Scientist: This site on chorismate mutase AroH mixes exposed hydrophobic side chains with acidic and basic ones, so a binder must cover the greasy patches while giving nearby charges suitable partners.

The target is: MVRGIRGAITVEEDTPEAIHQATRELLLKMLEANGIQSYEELAAVIFTVTEDLTSAFPAEAARQIGMHRVPLLSAREVPVPGSLPRVIRVLALWNTDTPQDRVRHVYLREAVRLRPDLESAQ

The starting nanobody, numbered sequentially rather than by an antibody scheme, is: QVQLVESGGGMVQPGGSLRLSCAASGFTISDYFMSWVRRAPGKGPEWVSTILSKSGFTSYADSVKGRFTISRDNAKNTLYLQMNSLKPEDTALYYCTAEQLIEDGPYYIAMDYWGQGTQVTVSS

The predicted pose of the binder on its target:
């Protein structure tokens, strides 16, 4: 069975170091929250970045932590006016028997504002 | 009070070994996402290794993989970093960090703690 794990984090500045550190932090915490024991459980990981983050691919941070076999894609986020700046979003595709309502999504730093419970209220 | 105290640093020749310890008090380390981070002279913080609380899964920076091993002893509430085949570029102040993912509805938020660090110097 395949489940999607959502994650998001904000980055303090547009530098490769800041983007990679934030991405690594987010990925490791997504693994922690769901009890993932191996990168082989991931079918793919998709990243988006807001237009104000241009200095690095977040996917490089995934390789830096050892995701050498997991397919990775980095893309540009939809530039909706007034949206939260300097955001990295992640969708991880997870091979698991975990039910949909037990999948744990991770929102860090200022990205806590992007939680679906806030978005759903709109 | 929450406290992390690193020890086991020192001077060692290239190719040598050290074992760092991080004693935790005020919380149970097996509930925490534990990491080692290092800061070399004139450089920013560099992530070294992490051990996940639930699964025990370990991950390493490419620069240390195969040479360093992160582990924990839950009975002693202590995190370790075994460092083998040390190189001059491993010279740094090594910090232990602890983060807890706190469930907030279907989401997690993080709280973190840092030790004061232990110095590792690798020179011939």

How do they meet?

Colleague: The binder's CDR1 and CDR2 lie against the target helix carrying L28 and E32, with CDR2 extending over Q37 to Y39. CDR3 reaches from that helix to target R104 and R115. All structures and outcomes here are computed predictions, not measurements.

Scientist: True or false: S53K, in CDR2, is predicted to bind less tightly than the start.

Colleague: True, predicted binding is weaker. Binder S53 makes two hydrogen bonds with target E32, one involving backbone. Lysine might seem a natural partner for glutamate, but the variant cannot be placed reliably. Its length may suit this close contact poorly. The start remains the incumbent.

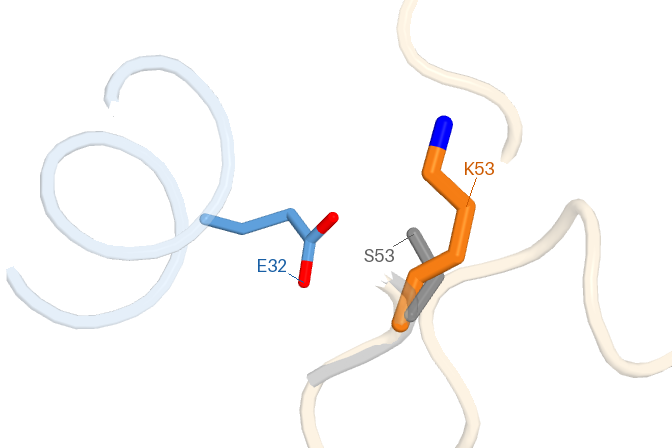
S53K beside target E32, with the old side chain gray, the new one orange and the target blue. The close-ups each come from a single predicted structure, whose polar contacts are dashed; a bond that most other predictions lack is treated as absent in the text.

Scientist: Is F57M, also in CDR2, likely to harm binding?

Colleague: No, it is predicted to help. Both side chains lie against target Q37, S38 and Y39, and flexible methionine may follow that surface better than a rigid ring. Elsewhere, binder S59 trades a hydrogen bond to target I65 for packing, and binder W47 loses contact with target L28. F57M is carried forward.

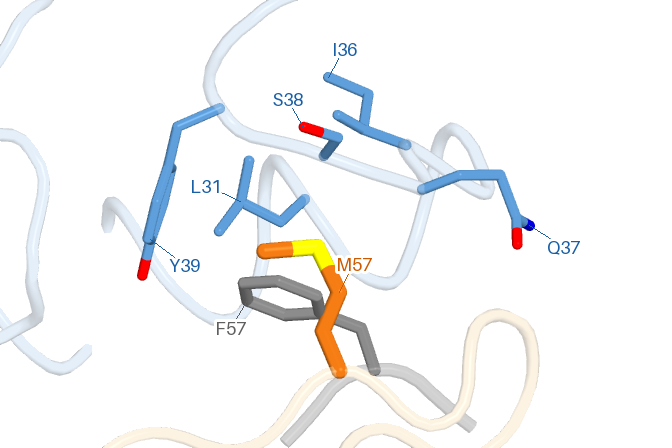
F57M with target L31 and I36 through Y39.

Scientist: Do the CDR2 swaps L52N and S55Y together loosen the binder's hold?

Colleague: Yes, the modelled hold is greatly reduced. Binder L52 rests on target L31 and E32, while binder S55 touches target Q37 and hydrogen-bonds to the I36 backbone. One swap removes hydrophobic surface and the other adds bulk, but this design has no dependable pose and cannot separate their effects. Neither is kept.

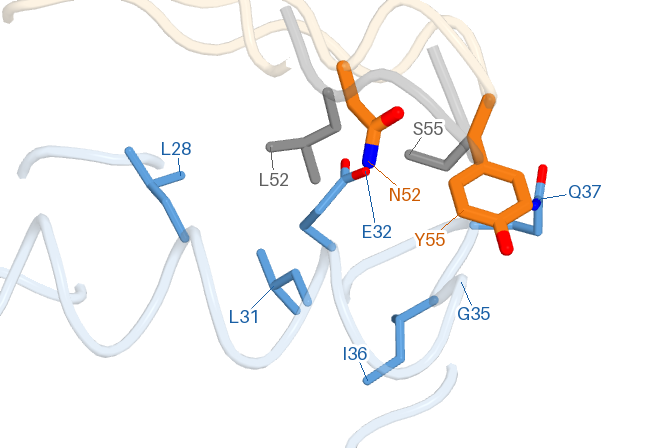
L52N and S55Y laid onto the earlier design's pose, near target L31, E32, I36 and Q37.

Scientist: True or false: F33I, in CDR1, should bind less tightly than the incumbent.

Colleague: False; it is predicted to bind more tightly. Binder F33 spans target L28, K29 and E32, whereas isoleucine touches only E32. The contacts alone don't explain the gain, though a smaller hydrophobe may let the helix settle more comfortably. F33I joins F57M in the incumbent.

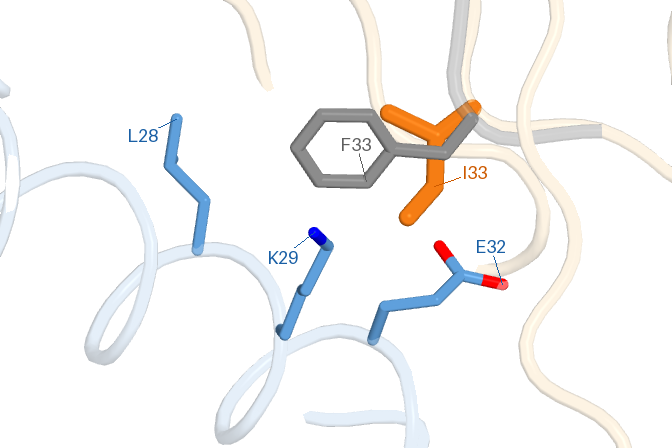
F33I with target L28, K29 and E32.

Scientist: Is S55Y on its own likely to be harmful?

Colleague: Yes, the predicted harm is large. In this incumbent, binder S55 simply rests against target Q37. Tyrosine keeps that contact and adds target G35, but the ring probably crowds the loop there. More contact need not mean a better fit, and serine stays.

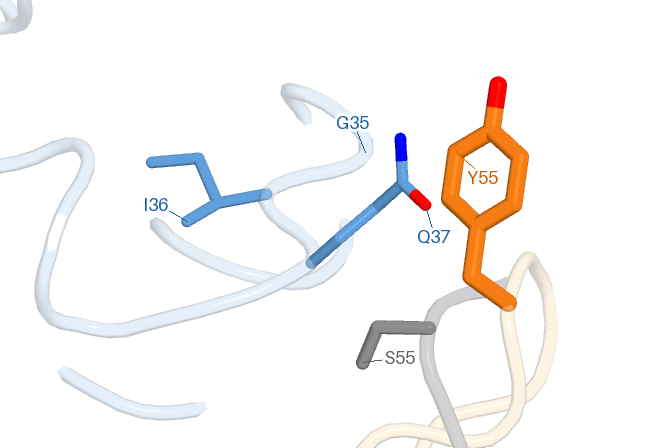
S55Y with target G35, I36 and Q37.

Scientist: Does L52M reduce how well the binder holds on?

Colleague: Yes, the computed hold is far weaker. Binder L52 now sits on target L28 and L31, and methionine reaches both plus E32. Binder M57 loses target S38, while binder D104 gains a salt bridge to target R115. These shifts don't readily explain so large a drop; perhaps the helix's hydrophobic patch needs leucine's branched shape. Leucine stays.

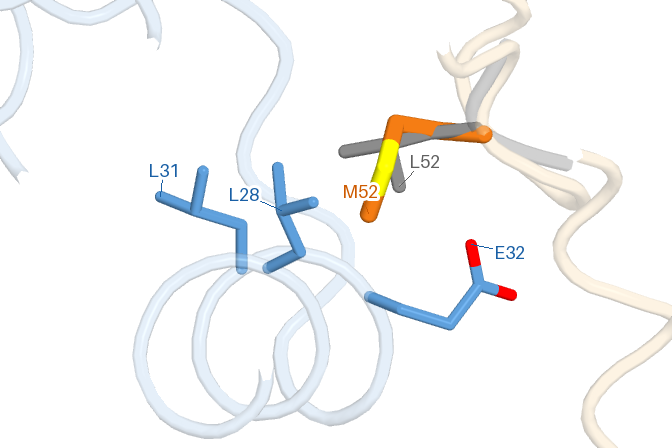
L52M with target L28, L31 and E32.

Scientist: True or false: S53N is expected to bind less tightly than the incumbent.

Colleague: False; predicted binding is roughly equal. Asparagine preserves both of serine's hydrogen bonds to target E32 and adds packing against it, as does binder K54. A compact polar side chain seems sufficient here, and the extra contact brings no clear benefit. The incumbent keeps serine.

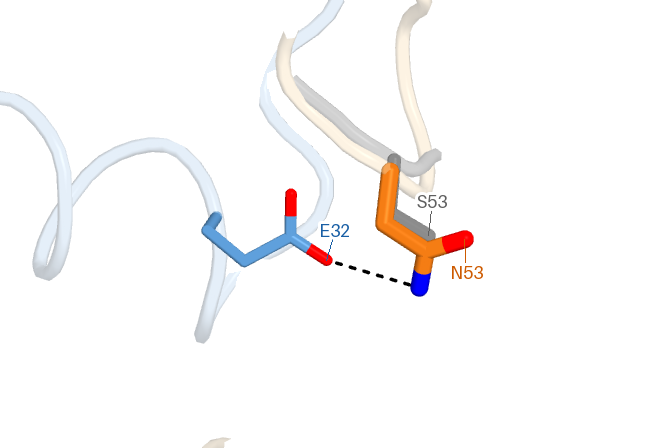
S53N with target E32.

Scientist: Is pairing S55Y with P106F, in CDR3, likely to hurt?

Colleague: Yes, it is predicted to hurt badly. Tyrosine again adds target G35 to serine's contact with Q37. Binder P106 rests against target D117, which phenylalanine only grazes. Losing proline could loosen CDR3, but S55Y alone already carries a large penalty, so the effect of P106F is unclear. Both are dropped.

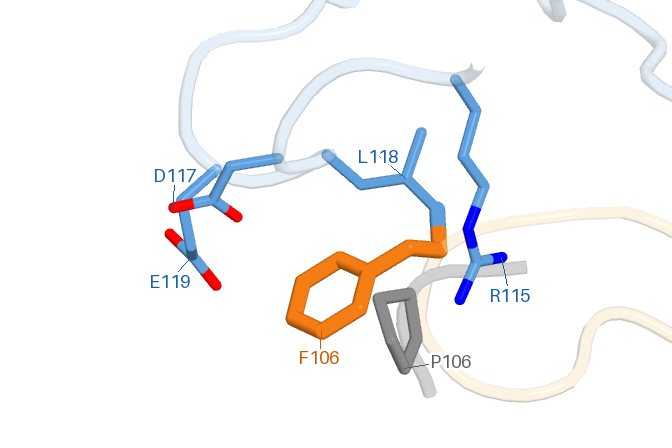
P106F with target R115, D117, L118 and E119.

Scientist: Do I33R in CDR1 and E103R in CDR3 weaken the hold?

Colleague: Yes, the predicted hold falls sharply. Binder I33 touches target E32, and binder E103 forms a salt bridge with target R104. No trustworthy pose emerges for the variant. Reversing the charge at 103 plausibly turns attraction into repulsion, and arginine may be awkward at 33, but neither swap is isolated. The incumbent stands.

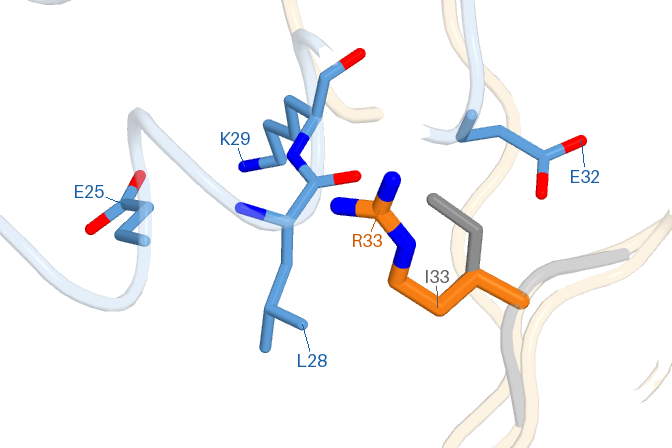
I33R laid onto the earlier design's pose, with target E25, L28, K29 and E32.

Scientist: True or false: Y107E, in the binder's CDR3, lowers predicted affinity.

Colleague: True, it is modelled to bind less tightly. The tyrosine lies against target R115. Glutamate could in principle pair with that arginine, but it contacts target V112 instead. This suggests that a broad aromatic face serves better here than a negative charge, and tyrosine is retained.

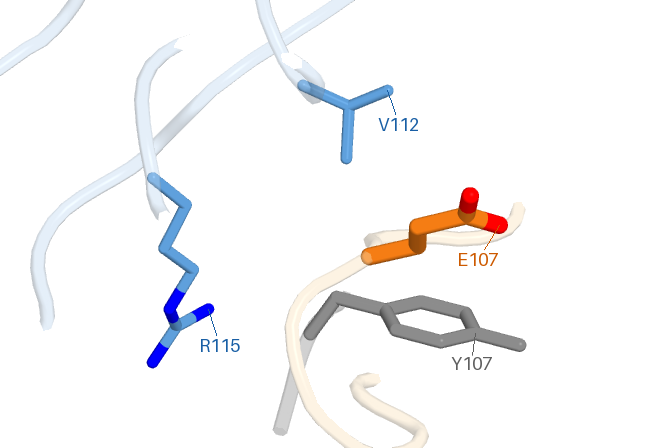
Binder Y107E with target V112 and R115.

Scientist: Is L101W, also in CDR3, likely to be detrimental?

Colleague: Yes, weaker binding is expected. Binder L101 nestles against K29 and A33 on the target helix, whereas tryptophan contacts target V106 and L108 instead. The larger ring may not fit where leucine does, and its new contacts apparently fail to compensate. Leucine remains.

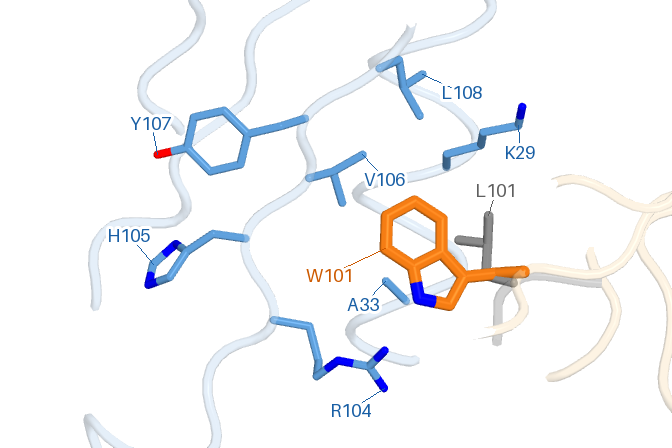
L101W with target K29, A33 and R104 through L108.

Scientist: Does combining S53H and M57V reduce the binder's grip?

Colleague: Yes, the modelled grip is much weaker. In the incumbent, S53 hydrogen-bonds to target E32 and M57 covers target Q37 to Y39. The variant's placement is too uncertain to describe new contacts. Histidine may be too bulky, valine too short, or both, and neither is adopted.

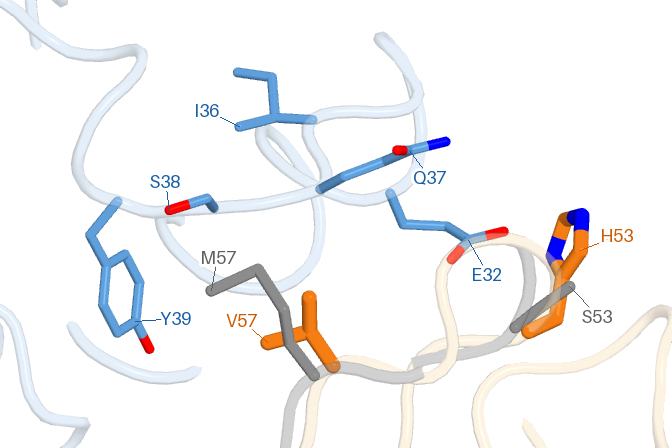
S53H and M57V with target E32 and I36 through Y39.

Scientist: True or false: S53R with M57I should bind less tightly than the incumbent.

Colleague: True, computed binding is weaker. Arginine keeps the backbone hydrogen bond to target E32 and replaces serine's other bond with packing and a salt bridge. Isoleucine only skims target I36 to Y39, where methionine lies snugly on Q37 to Y39. Binder D104 also gains a salt bridge to target R115 but approaches the like-charged D117. Lost packing could outweigh the new charge pairs, though the swaps cannot be judged separately. The incumbent is unchanged.

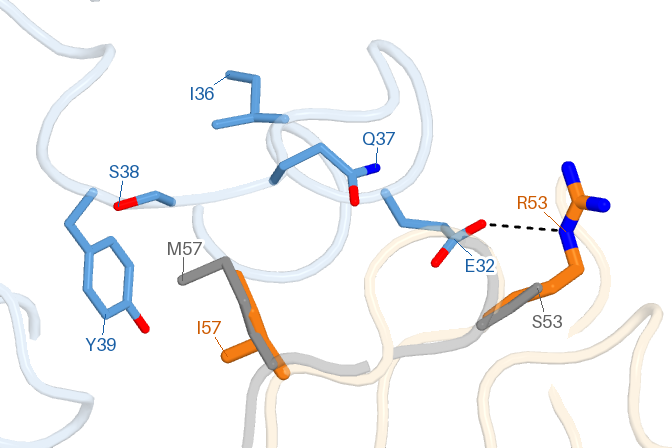
S53R and M57I with target E32 and I36 through Y39.

Scientist: Are D104T and Y108V, both in CDR3, likely to harm binding?

Colleague: No, together they are predicted to benefit it. Binder D104 has no consistent partner in the incumbent, whereas threonine hydrogen-bonds to target R115. Binder Y108 leans on target R104; valine instead contacts target A33 and V106 and makes a backbone-to-backbone hydrogen bond with H105. The smaller residue may let CDR3 approach the target strand, while neutral threonine may suit a loop carrying both charges. The credit belongs to the pair, and both enter the incumbent.

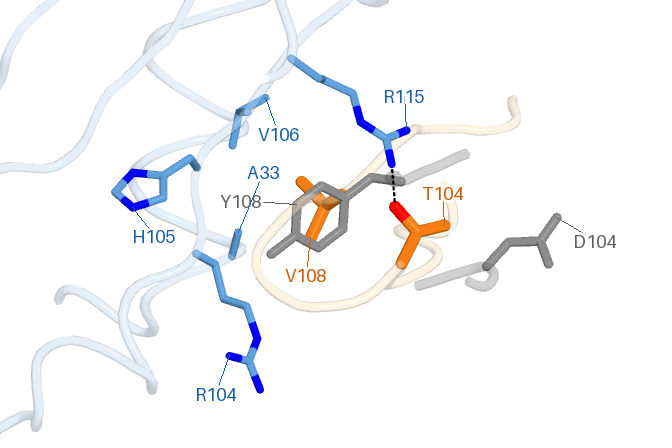
D104T and Y108V with target A33, R104, H105, V106 and R115.

Scientist: Do the binder swaps M57L and Y107G loosen its hold?

Colleague: Yes, the expected hold is reduced. Leucine keeps methionine's contacts with target Q37 to Y39. Binder Y107 now covers target H105, Y107 and R115 to D117, while glycine merely brushes H105, Y107 and R115. Binder P106 loses its backbone bond to target H105, and binder V108 loses target A33. In CDR2, K54 gains contact with target G35 and S55 bonds to the target I36 backbone. Losing the ring is the likelier cause, though it is not isolated. Neither swap is kept.

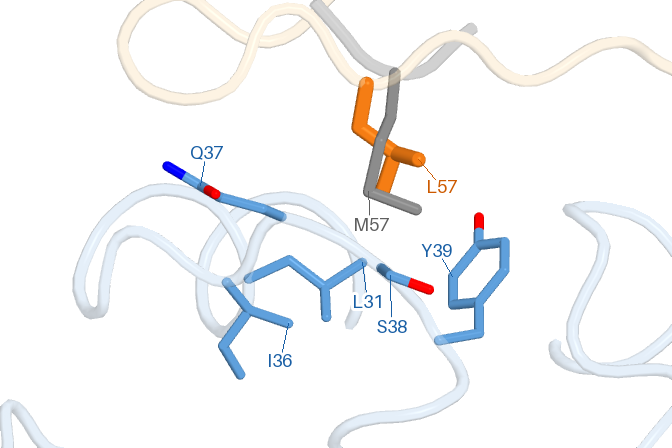
M57L with target L31 and I36 through Y39.

Scientist: True or false: S55L is predicted to bind less tightly than the incumbent.

Colleague: True, far less tightly in the prediction. Leucine touches target Q37 just as serine does. However, binder K54 loses its backbone hydrogen bond to target E32 and binder M57 loses target S38, although binder I33 and E99 gain packing against target K29. As with tyrosine, the bulk probably fits poorly against the target loop. Serine stays.

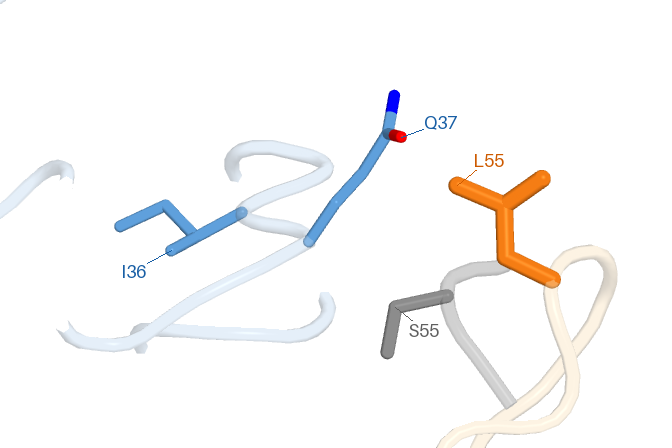
S55L with target I36 and Q37.

Scientist: Which design ranks highest overall?

Colleague: The one carrying F33I, F57M, D104T and Y108V. It is predicted to bind far better than the start, and its interface is modelled with confidence.

Its sequence is: QVQLVESGGGMVQPGGSLRLSCAASGFTISDYIMSWVRRAPGKGPEWVSTILSKSGMTSYADSVKGRFTISRDNAKNTLYLQMNSLKPEDTALYYCTAEQLIETGPYVIAMDYWGQGTQVTVSS

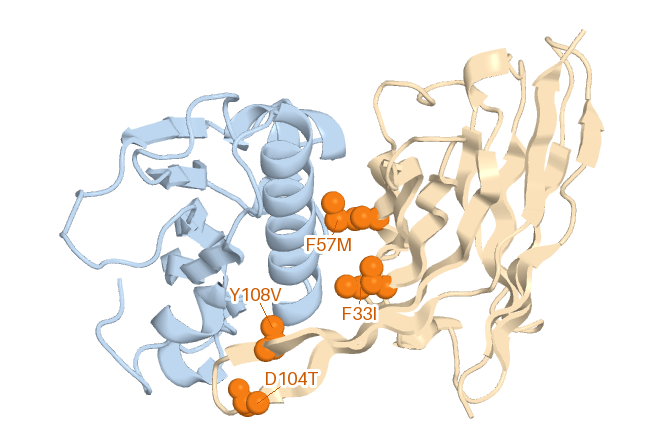
The whole final complex, with the target pale blue, the binder pale orange and the side chains that differ from the start as orange spheres.

Scientist: What does this target want from a binder?

Colleague: Along the target helix from L28 to A33, the predictions favor medium-sized, branched hydrophobes: isoleucine at binder position 33 and leucine at 52 and 101. They favor a compact hydrogen-bonding residue, serine or asparagine, at 53 facing target E32. Against target Q37 to Y39, they prefer small serine at 55 and flexible methionine at 57.

In CDR3, they favor tyrosine at 107 against target R115, and threonine at 104 together with valine at 108, whose backbone pairs with target H105. The best design also retains salt bridges from binder E99 to target K29 and from binder E103 to target R104, though neither is examined alone.

The predictions argue against bulk at binder position 55, methionine at 52, lysine at 53, tryptophan at 101 and glutamate at 107. On this surface they appear to reward side chains that fit, and an extra contact or a nominally complementary charge does not ensure that.